Biochemist: The target, a Vibrio GCN5 family acetyltransferase, is MNLEEFQESDFDLLIKWIDSDELNYLWGGPAYVFPLTYEQIHSHCSKAEVFPYLLKVNGRHAGFVELYKVTDEQYRICRVFISNAYRGQGLSKSMLMLLIDKARLDFSATKLSLGVFEQNRCFSR

The starting minibinder is FKALGVTLIADGNELTVTLDLSIEDPDELERSAKLFIRAVLRILEHVYGEPFPEDFEYDAEEEEILEQFFEIIDNFFN

Co-folded model of the target and the binder:
């Protein structure tokens, strides 16, 4: 399994995956507004700080994750998603392991973080 | 709160977990990466409302650290 660069030919897949306003909010945060469109994805992914990836497992796309450059040495994990067909198999762990290696080896990052806001939750009580 | 190479900060309306990748000791980096991933999976469980399983094994020190991480994470979402 590996991380591949997310490219324009993959935009349809992401649009199909993020298929409700609740999921778009939980996954995309402030970067996106439901419904997801080519223009939104193209605009966000054209930013120099944005490094989007697809998780590929046995020749099939199983998930999405984004690295966001905060500084030359500090990166943030954003927009983690595993498709419904692959959930419950520990693939989020595997994807995060691959992402740590990529940040350390390919980007020479010294810090890797993930942040969430209090309202970014399912069925908040 | 900080343990090994992992820092967890709950700031009123934002929760951030950070892994120090500059750790030179490969065993310490591996342990820190494992704890970082486990904390991230717990956060994602709250965000998406679904389990995010993993099969890591933890020693007693790591389990104590994770109990403290989980208390902070769970309190942030509750």
């Amino acid at each position: 399994m590996n991380l591949e660069e997310f490219q324009e030919s993959d935009f349809d897949l992401l649009i199909k995956w993020i298929d409700s306003d609740e999921l778009n909010y939980l996954w995309g945060g402030p970067a996106y507004v439901f419904p997801l469109t080519y223009e939104q994805i193209h605009s966000h992914c054209s930013k120099a700080e944005v490094f989007p990836y697809l998780l590929k497992v046995n020749g099939r796309h199983a998930g999405f994750v984004e690295l966001y450059k905060v500084t030359d040495e500090q990166y943030r994990i954003c927009r983690v998603f595993i498709s419904n067909a692959y959930r419950g198999q520990g693939l989020s762990k595997s994807m995060l392991m691959l992402l740590i290696d990529k940040a350390r080896l390919d980007f020479s990052a010294t810090k890797l973080s993930l942040g969430v806001f209090e309202q970014n939750r399912c069925f908040s009580r | 709160f900080k343990a090994l190479g992992v820092t967890l900060i709950a700031d009123g309306n934002e929760l951030t977990v950070t892994l120090d990748l500059s750790i030179e000791d490969p065993d310490e980096l591996e342990r820190s990466a494992k704890l970082f991933i486990r904390a991230v999976l717990r956060i994602l469980e709250h965000v998406y409302g679904e389990p995010f399983p993993e099969d890591f094994e933890y020693d007693a020190e790591e389990e104590e650290i994770l109990e403290q991480f989980f208390e902070i994470i769970d309190n942030f979402f509750n």

Where do they meet?

Structural biologist: The binder's third strand pairs with the target's L112–V116 strand, while its first helix covers a hydrophobic surface including target L96, M97 and I100. Every structure and binding outcome here is a computational prediction, with nothing measured.

Biochemist: Is the first round, E14I, L15N, V47A and F76M, a gain, a loss or neutral?

Structural biologist: Neutral, by prediction, so the starting design stays. Binder N15 keeps the backbone hydrogen bond to target V116, and M76 moves from target F117 and E118 to V116. The binder's I14 leaves the target, and A47 trades target L26 for F123.

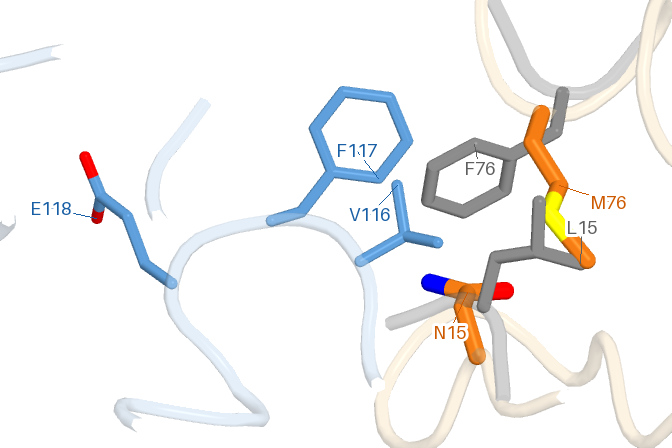
L15N and F76M near target V116, F117 and E118, with old side chains gray, new ones orange and target residues blue. Here and below, any dashes link polar atoms that lie close in one sampled model; the description keeps to bonds found in a majority of the models.

Biochemist: Does V17A, L19N, I37V and E71Q together cost affinity?

Structural biologist: No, predicted affinity rises, making this the best design so far. Strand pairing survives, and Q71 lies outside the interface. Binder positions 19 and 37 release target I100, which binder A33 now touches. Smaller side chains may let the helix settle closer, though no mutation is isolated.

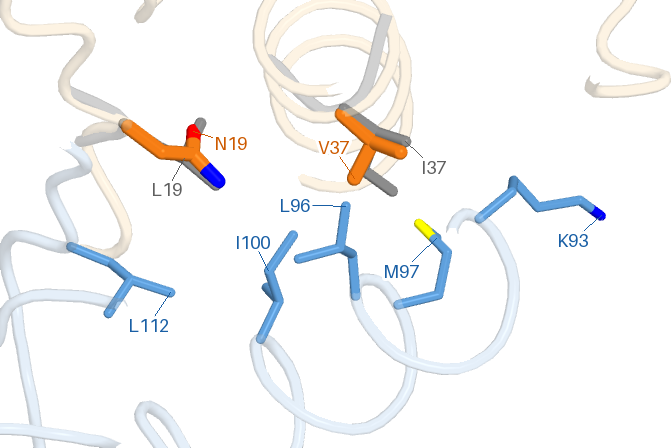
I37V and L19N near target K93, L96, M97, I100 and L112.

Biochemist: From there, do E14A, F36H, I43A and E54K improve affinity?

Structural biologist: No, predicted affinity drops sharply. The binder's H36 only grazes target I77, I100 and L112, where phenylalanine packed, and A43 withdraws from target L114. Binder position 14 loses its salt bridge to target R76, and K54 leaves target K93. Both burial and charge pairing probably suffer.

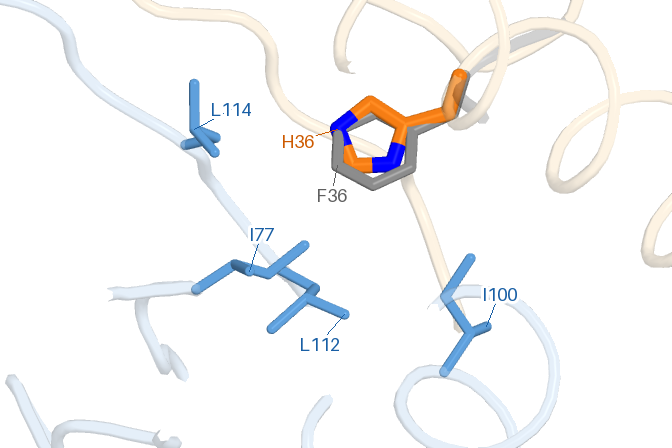
F36H near target I77, I100, L112 and L114.

Biochemist: How would you label L41R, Y48G, F52H and F76P?

Structural biologist: A large predicted loss. Binder R41 hydrogen-bonds to target S92 but gives up leucine's packing. Glycine at binder 48 removes a ring that lay against target L23 and L26 and hydrogen-bonded to the V80 backbone. The binder's H52 shifts to target R87, and P76 loses contact.

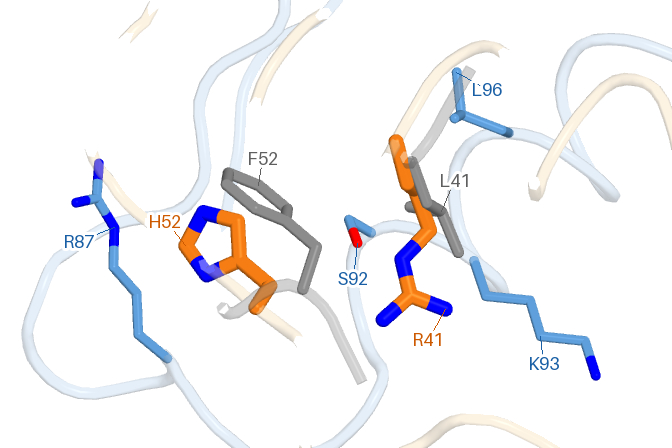
L41R and F52H near target R87, S92, K93 and L96.

Biochemist: Is affinity lost with H46E and P53E?

Structural biologist: Yes, in the model. Binder E46 gains a salt bridge to target R125, and E53 still touches target G88, so the contacts don't explain it.

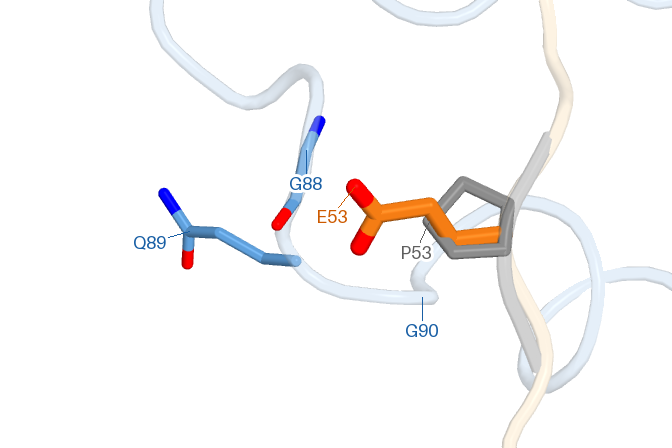
P53E near target G88, Q89 and G90.

Biochemist: Do N19L, A33E, H46Y and E54D help?

Structural biologist: No, predicted affinity falls. Binder L19 regains target I100. The binder's E33 pairs with target R104 but approaches the like-charged D101, while binder L29 loses R104. This patch may suit a small, uncharged residue better.

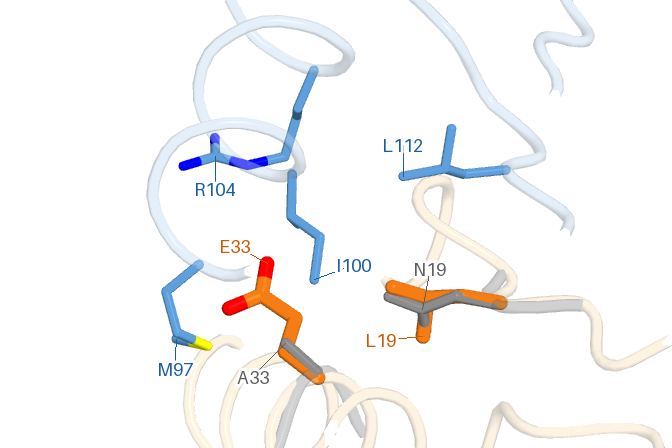
N19L and A33E near target M97, I100, R104 and L112.

Biochemist: Gain, loss or neutral for N13K with A17R?

Structural biologist: A heavy predicted loss, and the binder shifts position. Its residues 13, 15 and 17 lose their backbone bonds to target E118, V116 and L114. Arginine may be too bulky and charged for the paired strand, though N13K could contribute.

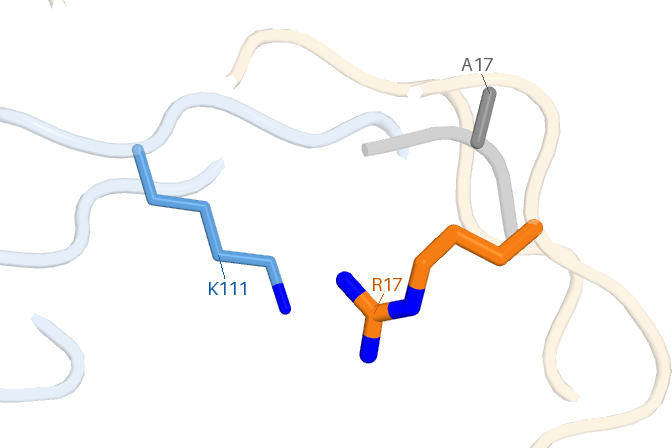
A17R near target K111, with the old binder laid onto the new pose.

Biochemist: Do N13D and P53E weaken binding?

Structural biologist: Yes, computed affinity declines. Binder D13 keeps its backbone bond to target E118, but the two acids may repel. Binder E53 only brushes target G88 and G90. Both P53E variants fare worse, hinting that proline helps shape this loop.

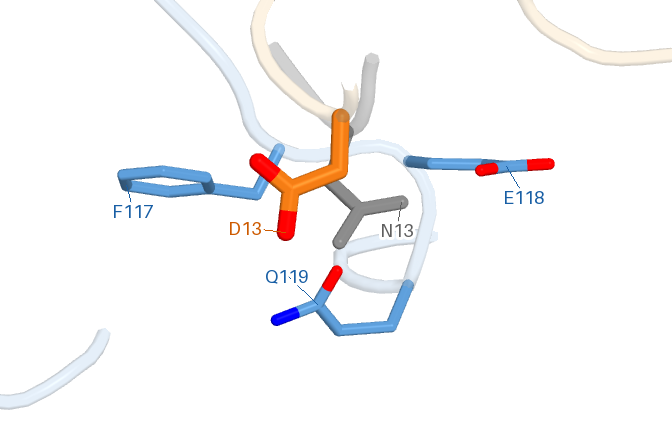
N13D near target F117, E118 and Q119.

Biochemist: Does affinity improve with K2T, L21P, E50I and E62D?

Structural biologist: No, it is expected to drop. Binder P21 still packs, but proline has no amide hydrogen, and the backbone bond to target T110 disappears. Binder I50 touches target R87 without glutamate's salt bridge. The other two mutations lie outside the interface.

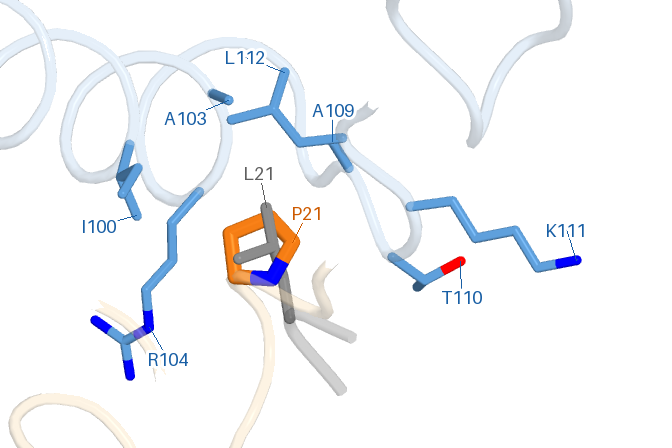
L21P near target R104, A109, T110, K111 and L112.

Biochemist: What label fits F36E with F56V?

Structural biologist: A predicted loss. Binder E36 puts a charge beside hydrophobic target I100, L112 and L114, hardly touching them. The smaller binder V56 no longer reaches target M97, and the salt bridge from binder D55 to target K93 goes too.

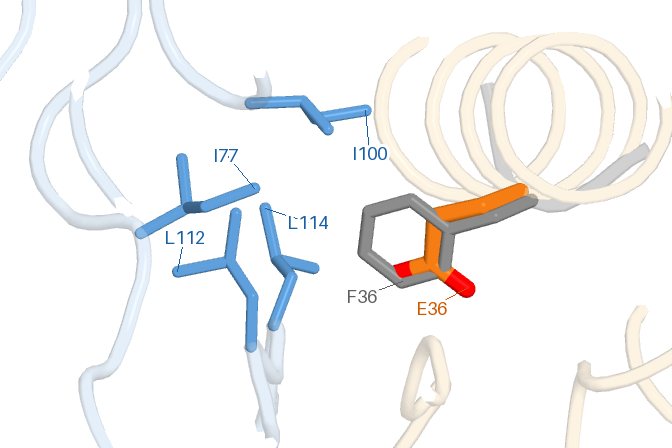
F36E near target I77, I100, L112 and L114.

Biochemist: Do L8V and E50I lose affinity?

Structural biologist: No, they gain it in the prediction, and this becomes the best design so far. Binder I50 packs against target R87, so the salt bridge seems dispensable. Binder V8 makes no lasting target contact and might act through the fold. E50I also appeared in a losing round, so neither mutation can claim the credit alone.

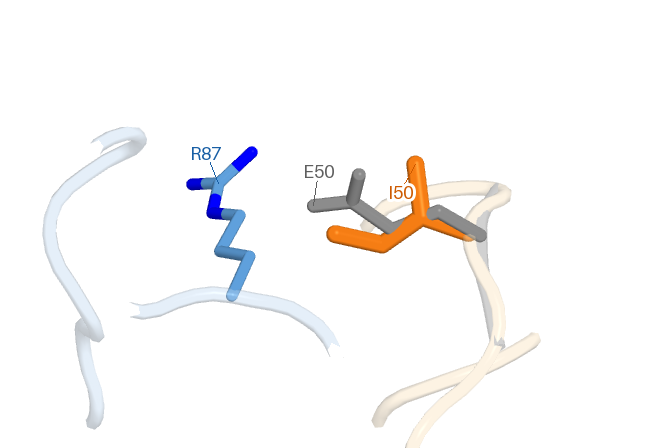
E50I near target R87.

Biochemist: On that design, are A17V, N19L, V37I and I50E an improvement?

Structural biologist: No, modelled affinity falls. These reversions restore contacts with target I100 and the salt bridge to R87, but binder A33 loses target M97 and I100, and binder T18 its hydrogen bond to target S113. The larger side chains may hold the helix away.

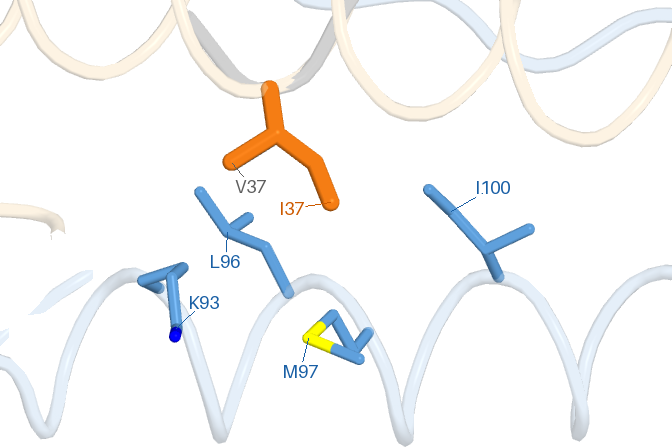
V37I near target K93, L96, M97 and I100.

Biochemist: How do you class F56V with F76H?

Structural biologist: As a predicted loss. Binder H76 only skims target V116 and E118. As in the other F56V variant, the binder loses its packing from position 56 to target M97 and from L41 to target L96, plus its salt bridge to target K93. Phenylalanine may brace this whole corner.

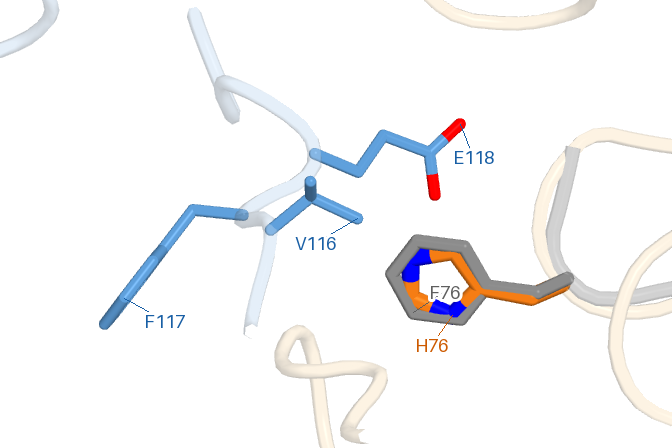
F76H near target V116, F117 and E118.

Biochemist: Is affinity lost with D20G and A33S?

Structural biologist: Yes, by prediction. The more polar binder S33 keeps target M97 but loses I100. Binder position 20 hardly touches the target either way, but glycine may loosen the strand, and binder S22 leaves target T110.

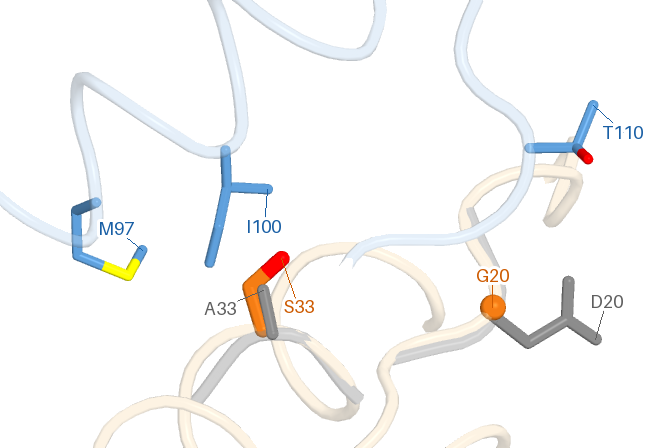
A33S and D20G near target M97, I100 and T110.

Biochemist: Do F36Y, L41M, I50Q and F76W strengthen binding?

Structural biologist: No, it is computed to weaken. Binder Y36 hydrogen-bonds to the backbone of target L112 and L114 but stops packing against I100, and binder M41 retains only target K93. A hydrogen bond from binder Q50 to target R87 and broader packing by W76 apparently don't compensate.

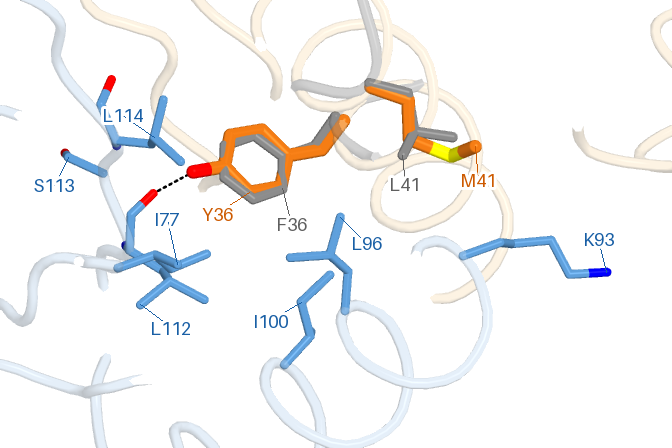
F36Y and L41M near target I77, K93, L96, I100, L112 and L114.

Biochemist: Gain, loss or neutral for N13G, E14Y, L21Y and L29D?

Structural biologist: A large predicted loss. Binder Y14 gives up the salt bridge to target R76, Y21 loses target A109, and D29 swaps packing against target R104 for a salt bridge. The backbone bonds at these positions persist, suggesting poorer side-chain fit.

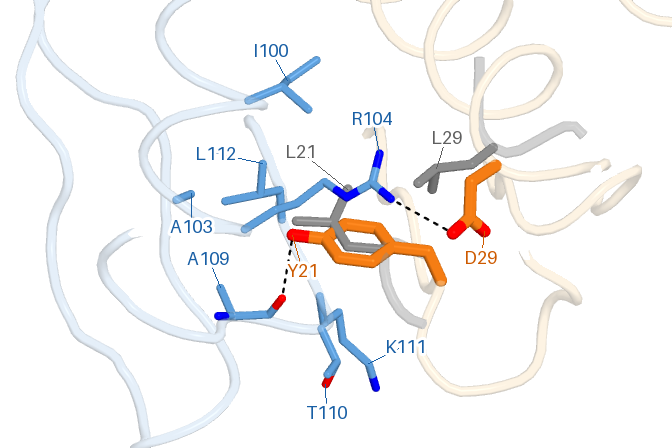
L21Y and L29D near target I100, R104, A109, T110 and L112.

Biochemist: Do L15M, A17R, I50L and D55V cost affinity?

Structural biologist: Yes, a great deal in the model. Binder positions 15 and 17 lose their backbone bonds to target V116 and L114, as in the other A17R variant. The binder's L50 only grazes target R87, and V55 cannot form the salt bridge to target K93.

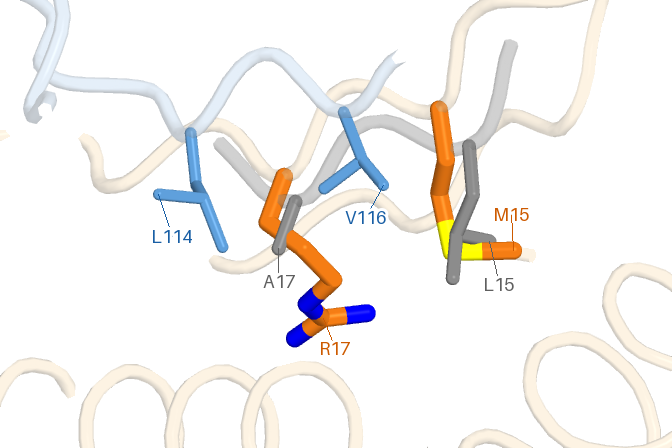
L15M and A17R near target L114 and V116.

Biochemist: Which design is best overall?

Structural biologist: The one carrying L8V, V17A, L19N, I37V, E50I and E71Q. It is predicted to bind far better than the start, with a confidently modelled interface: FKALGVTVIADGNELTATNDLSIEDPDELERSAKLFVRAVLRILEHVYGIPFPEDFEYDAEEEEILEQFFQIIDNFFN

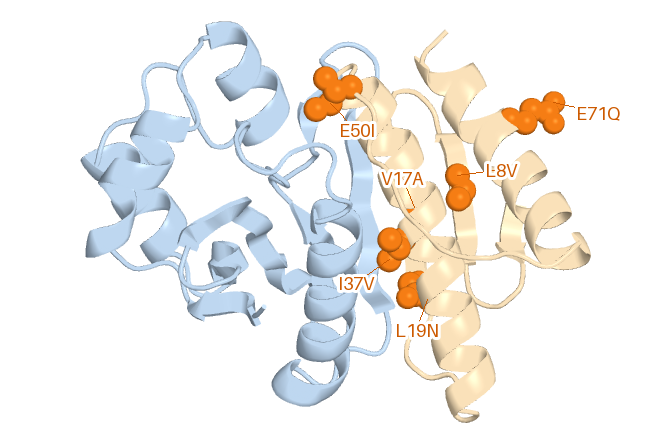
The final complex, with the target pale blue, the binder pale orange and side chains that differ from the start as orange spheres.

Biochemist: So what does this target want from a binder?

Structural biologist: The predictions favor unbroken backbone pairing from binder positions 13, 15, 17, 19 and 21 to target E118, V116, L114, L112 and T110. Beside it, they favor hydrophobic packing by binder L21, F36, L41, I43, Y48 and F56, with compact residues at 17, 19, 33 and 37. At the edges, binder E14 and D55 pair with target R76 and K93, while isoleucine suits position 50 against target R87.

Mutations came in groups, so individual preferences remain inferences. The predictions argue against arginine at binder 17, proline at 21, polar groups at 33 or 36, shrinking 56, and trading packing for extra hydrogen bonds or salt bridges.